Side-chain changes in a minibinder against a filarial MAM domain-containing protein

The target is a MAM domain-containing protein from Filarioidea, and the sequence used may represent just one domain. The site examined comprises a short helix, neighbouring strands and the loops around them.

Target sequence: MFVTTSDLPPYSINETDSATASYNCTFGAPCRWFSEGTTPDRWLLAKGEPDPFLWLASMGTIQRPAEPFALIKLRGQQADRLISHKIHCQENTAILSFFYWIAGGANLEVCLISSVGKKFNCTAMLGTRSMPRKVLLPVPQIQEAFQIAIIPNIATGIVAIDNIEYDATPCRKVSAAASIPIVENEKISSFQVRQIENWS

Starting binder sequence: NIIIRILLFFLQNSKDDRIRIILAMILKILIDEELKKVGDDDDEEKKELKYYMKETQEIASDMLFDAFNLNDKEKRRRRRRQ

Modelled complex:
């Protein structure tokens, strides 16, 4: 009945098979998602089963993530982002999905991060009712390198995330010599949040 | 709702963790049921109930995370004792 926490395990950055590598993450093994930042509030790997009464009281549901899962405590200050490794290129529209639980004042947004580290195509804050929630987010076609960041708000509370899936088609070619600069502030086709509730 | 306010006062001021867990569970149930009864025309009561829910969930989430930290601290203490 005890939960332990540890840092998210590192993923090997020397892996050369990036074209076929998965960005899916159940947190059962090292994956391409990490806690980005130097803040005191960082994403942790949680193992074990939470106390069912505390979980129900905080999250409002008896449904719990399958261990291990990602966990962060928000303390009213800027927190680390849960961010993907660099995605070299994306052909066509992709679907990002994950389950999340939030308690207290916690909320999340999802942003794309350019190769120079700028946020673009951020969603609105996600929904806070009826935990857990499954998010399905269309990611527009992007012909250059980017990252996906799941970003907690400045608040007090707790966030749990599990089962990240990124269903995408990589581009056929990656040309390092012919990279085209990302056009800052150009409007990409509207990035809309679609949320599907699994227990309606 | 006077009952919700009284229970929240006790949740905020109680020092017994078991009582706090029970109060938080009762509050979430009561506030959820009251929110179902409130019509769209009663924005002030809806806002008040959402405030009570937010306060309840923050206290419960602190207790949940402290339970995680205690377990981690207990493992560190055992390793240091050798």
């Amino acid at each position: 009945m005890f939960v332990t926490t540890s840092d998210l395990p590192p993923y090997s950055i020397n892996e050369t098979d990036s074209a076929t590598a998965s960005y899916n993450c159940t947190f059962g093994a090292p994956c391409r998602w990490f806690s980005e930042g130097t803040t005191p509030d960082r994403w942790l790997l949680a193992k074990g089963e939470p106390d069912p009464f505390l979980w129900l009281a905080s999250m409002g549901t008896i449904q719990r993530p399958a261990e291990p899962f990602a966990l962060i405590k928000l303390r009213g200050q800027q927190a680390d982002r849960l961010i993907s490794h660099k995605i070299h290129c994306q052909e066509n529209t992709a679907i990002l999905s994950f389950f999340y639980w939030i308690a207290g004042g916690a909320n999340l947004e999802v942003c794309l991060i350019s190769s120079v580290g700028k946020k673009f195509n951020c969603t609105a804050m996600l929904g806070t009712r009826s935990m857990p929630r499954k998010v399905l987010l269309p990611v527009p076609q992007i012909q250059e390198a980017f990252q996906i960041a799941i970003i907690p708000n400045i608040a007090t509370g707790i966030v749990a995330i599990d089962n990240i899936e990124y269903d995408a088609t990589p581009c056929r070619k990656v040309s390092a010599a012919a990279s085209i600069p990302i056009v800052e502030n150009e409007k990409i086709s509207s990035f809309q949040v679609r949320q599907i509730e699994n227990w309606s | 709702n006077i009952i919700i306010r009284i229970l929240l006062f006790f949740l905020q001021n109680s020092k017994d963790d078991r009582i706090r867990i029970i109060l938080a569970m009762i509050l979430k149930i009561l506030i959820d049921e009251e929110l179902k009864k409130v019509g769209d025309d009663d924005d002030e009561e809806k806002k008040e109930l959402k405030y009570y829910m937010k306060e309840t969930q923050e206290i419960a989430s602190d207790m949940l995370f402290d339970a995680f930290n205690l377990n981690d601290k207990e493992k560190r203490r055992r390793r240091r004792r050798q």

All structures and outcomes here are computed predictions, with no experimental test behind them. Each step alters the template, meaning the best design so far, and is compared with it. Changes always refer to the 82-residue binder, whose starting form has no reliably modelled position on the target.

Step 1 combines p.Gln57Phe and p.Ser61Asn in binder helix 3, where neither original residue can be assigned a contact. The variant is inferior by the score and is dropped. Its placement is also uncertain, so contacts offer no explanation.

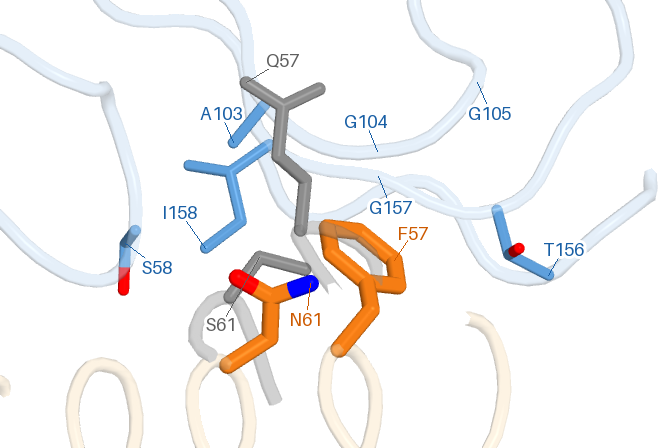
Changes p.Gln57Phe and p.Ser61Asn near target Ser58, Ala103 and Ile158, with old side chains gray, new ones orange and target residues blue. The close-ups each come from a single predicted structure, whose polar contacts are dashed; a bond that most other predictions lack is treated as absent in the text.

Step 2 makes p.Asn71Leu, at another helix 3 position without an assignable contact. This design is superior by the score and becomes the template. Leu71 has no consistent target partner, so the benefit may be indirect, perhaps because leucine favors a helix more than asparagine does.

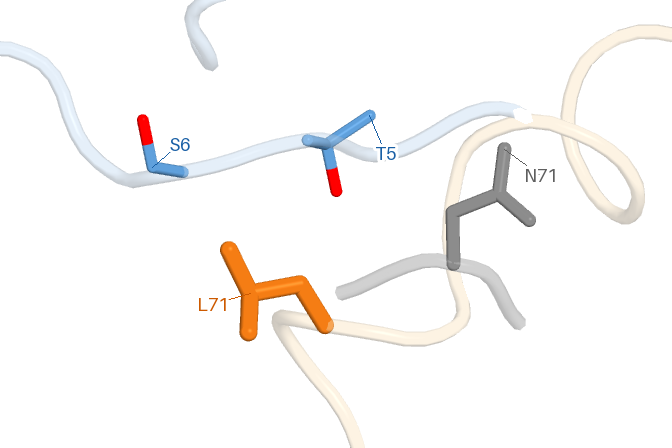
Change p.Asn71Leu near target Thr5 and Ser6, with the two binders superimposed.

Step 3 pairs p.Ser61Phe with p.Asn69Gln in helix 3. Ser61 rests on target Ile158, and Asn69 grazes target Thr5. By the score the pair is superior, and both changes are kept. Phe61 lies against target Ser58, Lys73, Ala103, Gly104, Gly157 and Ile158, while Gln69 only brushes target Leu44. The binder shifts, bringing its Ile21 onto target Asp51 and its Phe68 onto target Trp55, but losing the contacts of its Ala60 and a hydrogen bond from its Glu58 to target Thr156. The ring plausibly covers a surface that serine cannot, although this step does not separate the two changes.

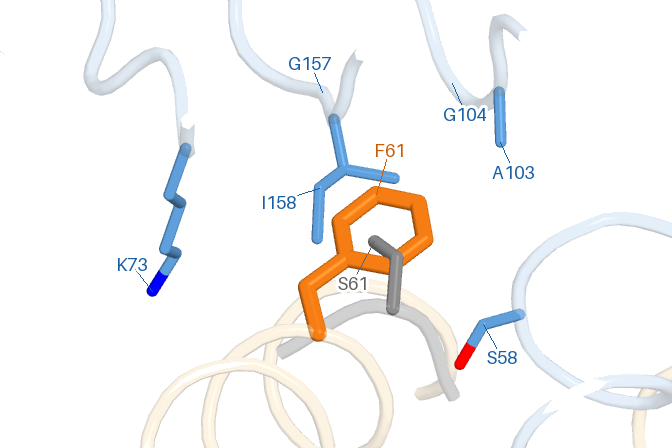
Change p.Ser61Phe among target Ser58, Lys73, Ala103 and Ile158.

Step 4 introduces p.Lys28Val in helix 2 and p.Phe65Tyr in helix 3. Lys28 lightly touches target Ala57, and Phe65 sits against target Leu44, Leu71, Ile72 and Lys73. The result is greatly inferior by the score and is discarded. The model no longer places the binder with confidence. A hydroxyl may be hard to bury on that largely nonpolar patch, but losing the lysine could also be responsible.

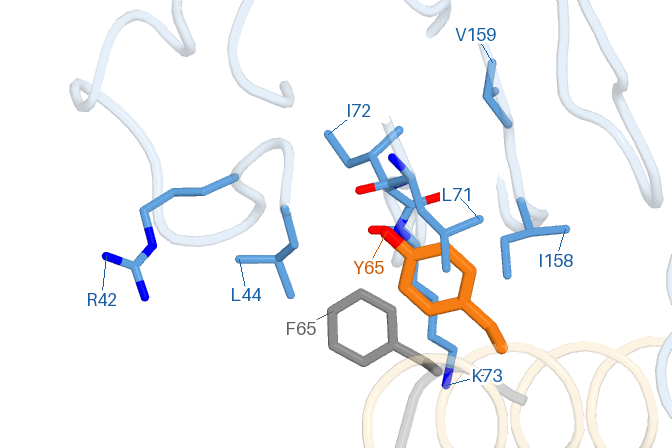
Change p.Phe65Tyr near target Leu44, Leu71 and Lys73, with the two binders superimposed.

Step 5 makes p.Gln57Glu and p.Phe68Tyr in helix 3. Gln57 skims target Gly104, while Phe68 contacts target Ala46, Lys47, Gly48, Pro50, Trp55, Phe69 and Leu71. Markedly superior by the score, this variant takes over as the template. Glu57 remains a marginal contact, and Tyr68 keeps the ring's partners except Gly48. Binder Lys28 gains a hydrogen bond to the backbone of target Ala57, binder Glu58 regains its bond to target Thr156, and binder Leu64 meets target Ile158. The gain may reflect better seating overall and cannot be assigned to either change.

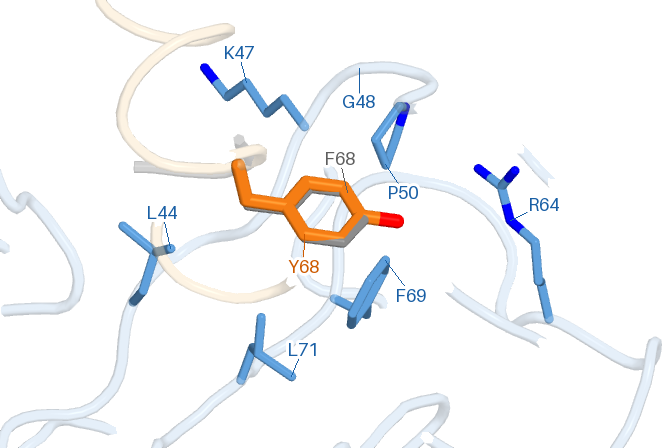
Change p.Phe68Tyr beside target Lys47, Pro50, Phe69 and Leu71.

Step 6 combines p.Phe61Pro with p.Lys75Leu, also in helix 3. Phe61 covers the patch around target Ala103 and Ile158, whereas Lys75 has no regular partner. The variant proves far inferior by the score and is dropped. No dependable placement remains. Proline is the likelier cause, since it removes the ring and interrupts helical hydrogen bonding.

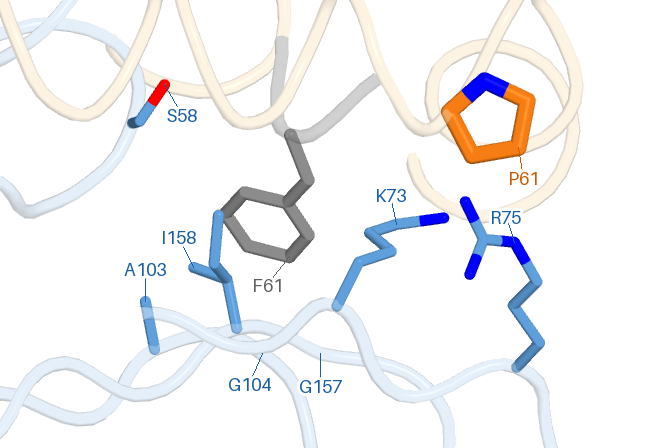
Change p.Phe61Pro near target Ser58, Ala103 and Ile158, with the two binders superimposed.

Step 7 applies p.Met25Glu in helix 2 and p.Asp62Pro in helix 3. Met25 leans on target Phe53 and Ala57, and Asp62 forms a salt bridge with target Lys73. By the score this design is much inferior, so the template stands. The binder's position becomes uncertain. Either change could account for that, as one puts a charge against nonpolar residues and the other trades a salt bridge for a helix breaker.

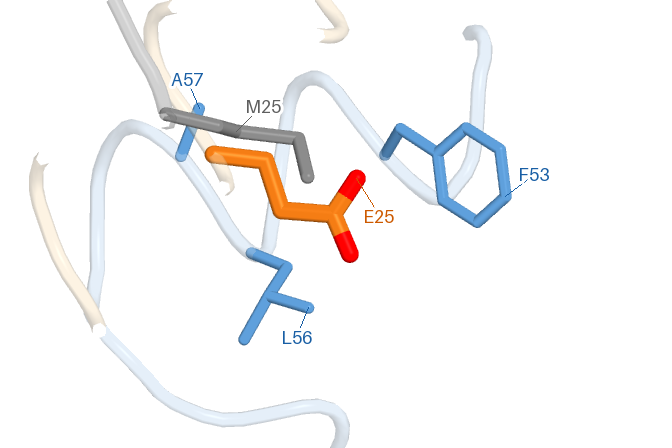
Change p.Met25Glu near target Phe53, Leu56 and Ala57.

Step 8 tests p.Phe61Leu alone, replacing the ring that extends from target Ser58 and Lys73 to Gly104 and Ile158. It is inferior by the score, by a wide margin, and is not kept. Leu61 retains target Ser58, Ala103, Gly157 and Ile158 but misses Lys73 and Gly104. Binder Glu58 loses its salt bridge to target Lys73 and its bond to Thr156, binder Leu64 leaves target Ile158, and binder Lys75 approaches the like-charged target Lys47. Hydrophobicity alone appears insufficient here, and the broad, flat ring may also position neighbouring contacts.

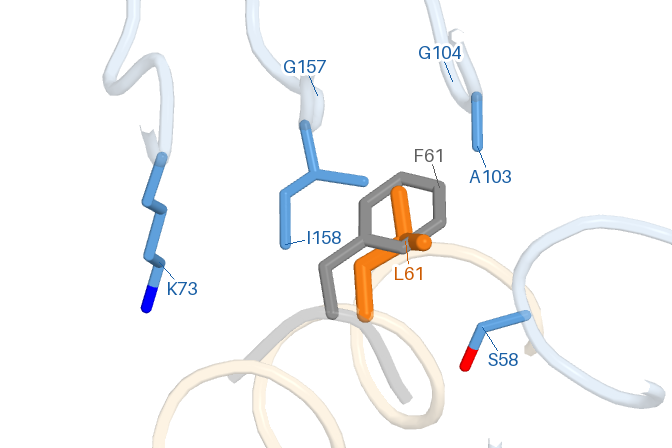
Change p.Phe61Leu among target Ser58, Lys73, Gly104 and Ile158.

Step 9 pairs p.Phe61Glu with p.Leu64Phe. Phe61 occupies the same patch, and Leu64, one turn along, meets target Leu54, Trp55, Ser58 and Ile158. The pair is strongly inferior by the score and is discarded. The model finds no reliable arrangement. Burying a carboxylate in place of the ring is probably costly, and Phe64 may add crowding.

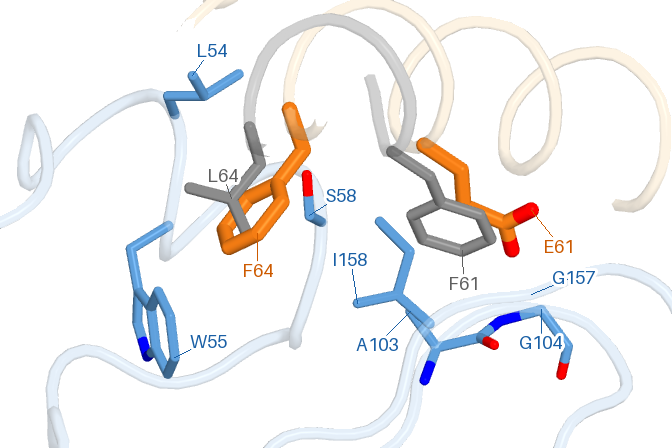
Changes p.Phe61Glu and p.Leu64Phe near target Leu54, Trp55, Ser58 and Ile158.

Step 10 makes p.Phe65Ile and p.Lys75Arg. Phe65 contacts target Leu44, Leu71, Ile72 and Lys73, and Lys75 has no lasting contact. The design is superior by the score, and both changes enter the template. Ile65 exchanges target Ile72 for Ile158 and keeps the other partners. Arg75 lies along target Lys47 and hydrogen-bonds to its backbone, although binder Glu58 loses its bond to target Thr156. A compact nonpolar group seems adequate at position 65, and arginine may add an anchor, but their contributions are not separated.

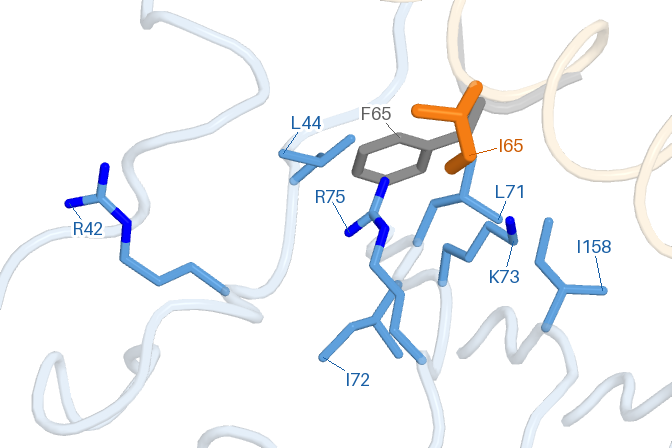
Change p.Phe65Ile beside target Leu44, Leu71, Lys73 and Ile158.

Step 11 introduces p.Tyr51Glu and p.Ala60Leu in helix 3. Tyr51 has no persistent target contact, while the backbone of Ala60 hydrogen-bonds to target Ser58. The outcome is far inferior by the score, and neither change is retained. Glu51 finds no partner, and Leu60 rests on target Ala57 without that bond. Binder Leu64, Ile65 and Leu71 lose target Ser58, Leu44 and Gly48, respectively, suggesting that the helix sits less well.

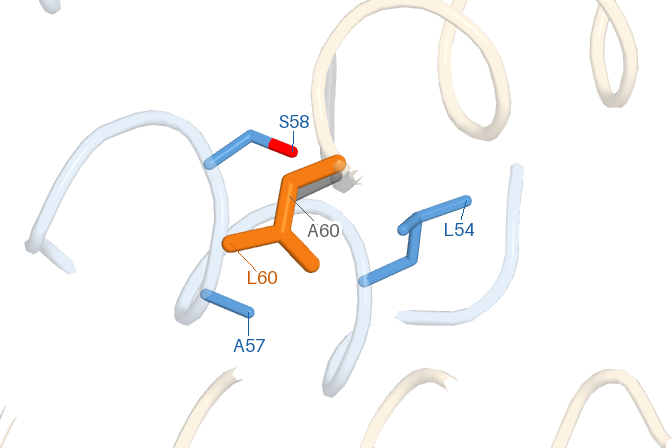
Change p.Ala60Leu near target Leu54, Ala57 and Ser58.

Step 12 applies p.Phe61Leu to the current template, where the ring still spans target Ser58, Lys73, Ala103, Gly104, Gly157 and Ile158. By the score it is greatly inferior, and Phe61 stays. Leucine reaches only Ser58, Ala103 and Ile158, and the binder shifts. Binder Glu58 loses its salt bridge, and binder Ile65 leaves target Leu44. The agreement with step 8 supports a need for the ring's breadth.

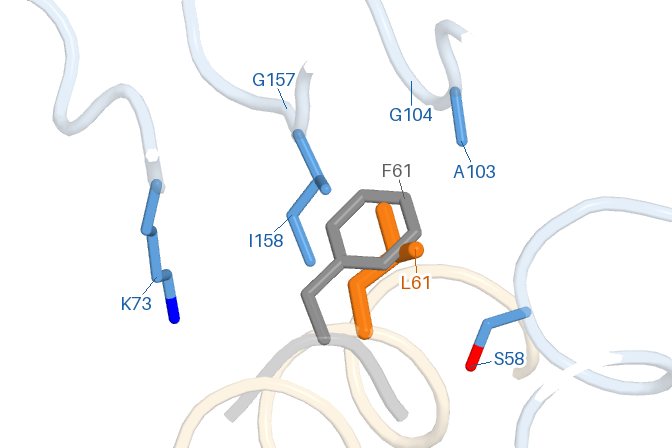
Change p.Phe61Leu near target Ser58, Ala103, Gly157 and Ile158.

Step 13 reverses two charges with p.Asp32Lys in helix 2 and p.Asp43Lys in helix 3. Neither aspartate consistently touches the target. The variant is about level by the score, leaving the template unchanged. The lysines also lack partners, which probably explains the tolerance, although binder Arg75 now lies near the positive charge of target Lys47.

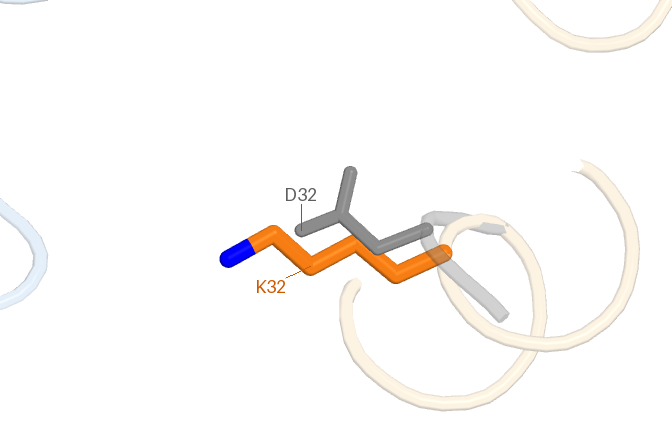
Change p.Asp32Lys, with no target residue close enough to be drawn.

Step 14 makes p.Glu58Asp, shortening the helix 3 side chain that forms a salt bridge with target Lys73. The two designs are comparable by the score, and Glu58 is retained. Asp58 preserves the bridge, so charge appears to matter more than length. Binder Lys54 and Asp62 gain packing with target Thr156 and Lys73, respectively, while the charges of binder Arg75 and target Lys47 draw close.

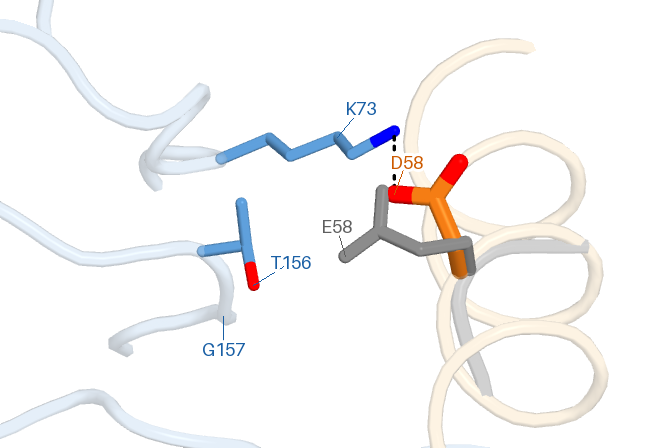
Change p.Glu58Asp near target Lys73, Thr156 and Gly157.

Step 15 tests p.Ala60Leu alone, at the residue whose backbone bonds to target Ser58. The result is essentially equivalent by the score and is not adopted. Leu60 contacts target Ala57 and Ser58, and binder Lys54 reaches target Thr156. Binder Met25 loses target Phe53 and binder Leu64 loses target Ser58, so gains and losses may cancel. This implicates p.Tyr51Glu, alone or in combination, in the decline at step 11, perhaps through the binder's own fold.

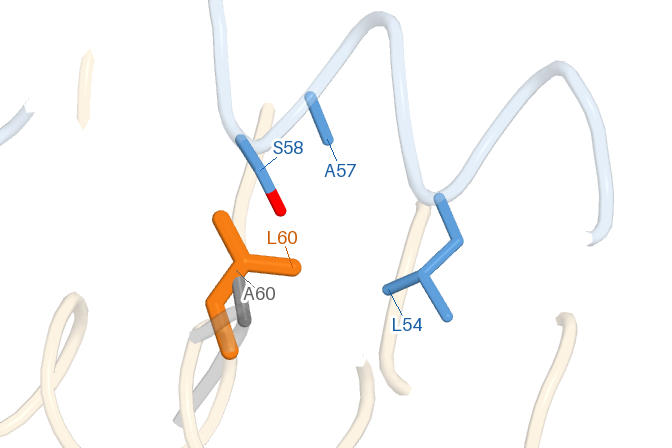
Change p.Ala60Leu beside target Leu54, Ala57 and Ser58.

Step 16 combines p.Arg18Lys in helix 2 with p.Lys73Glu in helix 3. Arg18 forms a salt bridge with target Asp51, and binder Lys73 has no regular contact. By the score the variant is roughly equal, so the template stands. Neither new residue holds a partner, while binder Arg76 reaches target Thr5. The bridge to Asp51 appears dispensable in this setting.

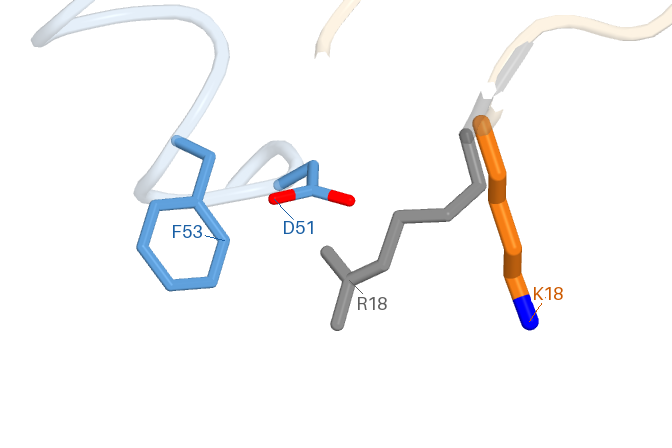
Change p.Arg18Lys near target Asp51 and Phe53.

Step 17 pairs p.Arg18Lys with p.Arg80Ala. Arg18 bridges to target Asp51, and Arg80, near the end of helix 3, has no stable partner. This design is on a par by the score and is not carried forward. Lys18 keeps the bridge this time, and Ala80 makes no steady contact. Binder Lys54 touches target Thr156, and binder Arg75 nears the charge of target Lys47. Similar outcomes with and without the bridge suggest that it contributes little.

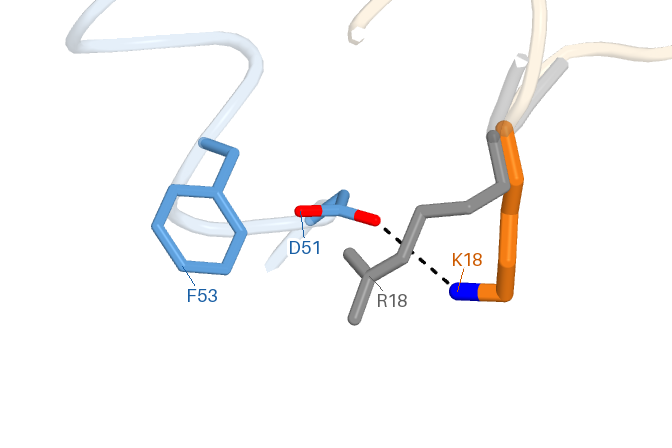
Change p.Arg18Lys beside target Asp51 and Phe53.

The best design overall is the template from step 10, carrying p.Gln57Glu, p.Ser61Phe, p.Phe65Ile, p.Phe68Tyr, p.Asn69Gln, p.Asn71Leu and p.Lys75Arg. It is far superior to the start by the score, and its interface is predicted with confidence.

Final binder sequence: NIIIRILLFFLQNSKDDRIRIILAMILKILIDEELKKVGDDDDEEKKELKYYMKETEEIAFDMLIDAYQLLDKERRRRRRRQ

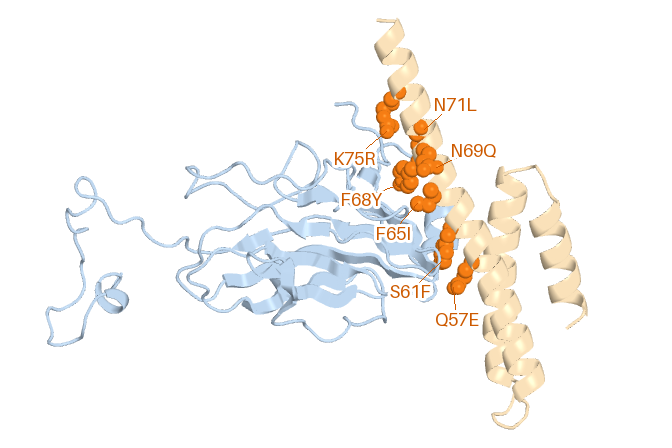
The final complex, with the target pale blue, the binder pale orange and side chains that differ from the start as orange spheres.

For this target, the predictions favor a largely nonpolar face on binder helix 3. The clearest preference is phenylalanine at position 61, covering the patch around target Ala103 and Ile158. Beside it, Leu64 meets target Leu54 and Trp55, Ile65 meets target Leu44 and Leu71, and the Tyr68 ring lies against target Pro50 and Phe69. Binder Leu71 extends this face to target Gly48 and Pro50. From helix 2, nonpolar Ile21 and Met25 cover the target helix around Phe53.

Around this core, the favored design has acidic residues at binder positions 58 and 62 for target Lys73, with either glutamate or aspartate serving at 58. Binder Lys28 and Arg75 donate hydrogen bonds to the backbone of target Ala57 and Lys47, respectively. Binder positions 18, 32, 43, 60, 73 and 80 tolerate the changes tried. The predictions disfavor shrinking the ring at 61 to leucine. On the weaker evidence of paired changes, they also argue against proline within helix 3, glutamate at 25, 51 or 61, and a larger side chain at 64 or a hydroxyl-bearing ring at 65.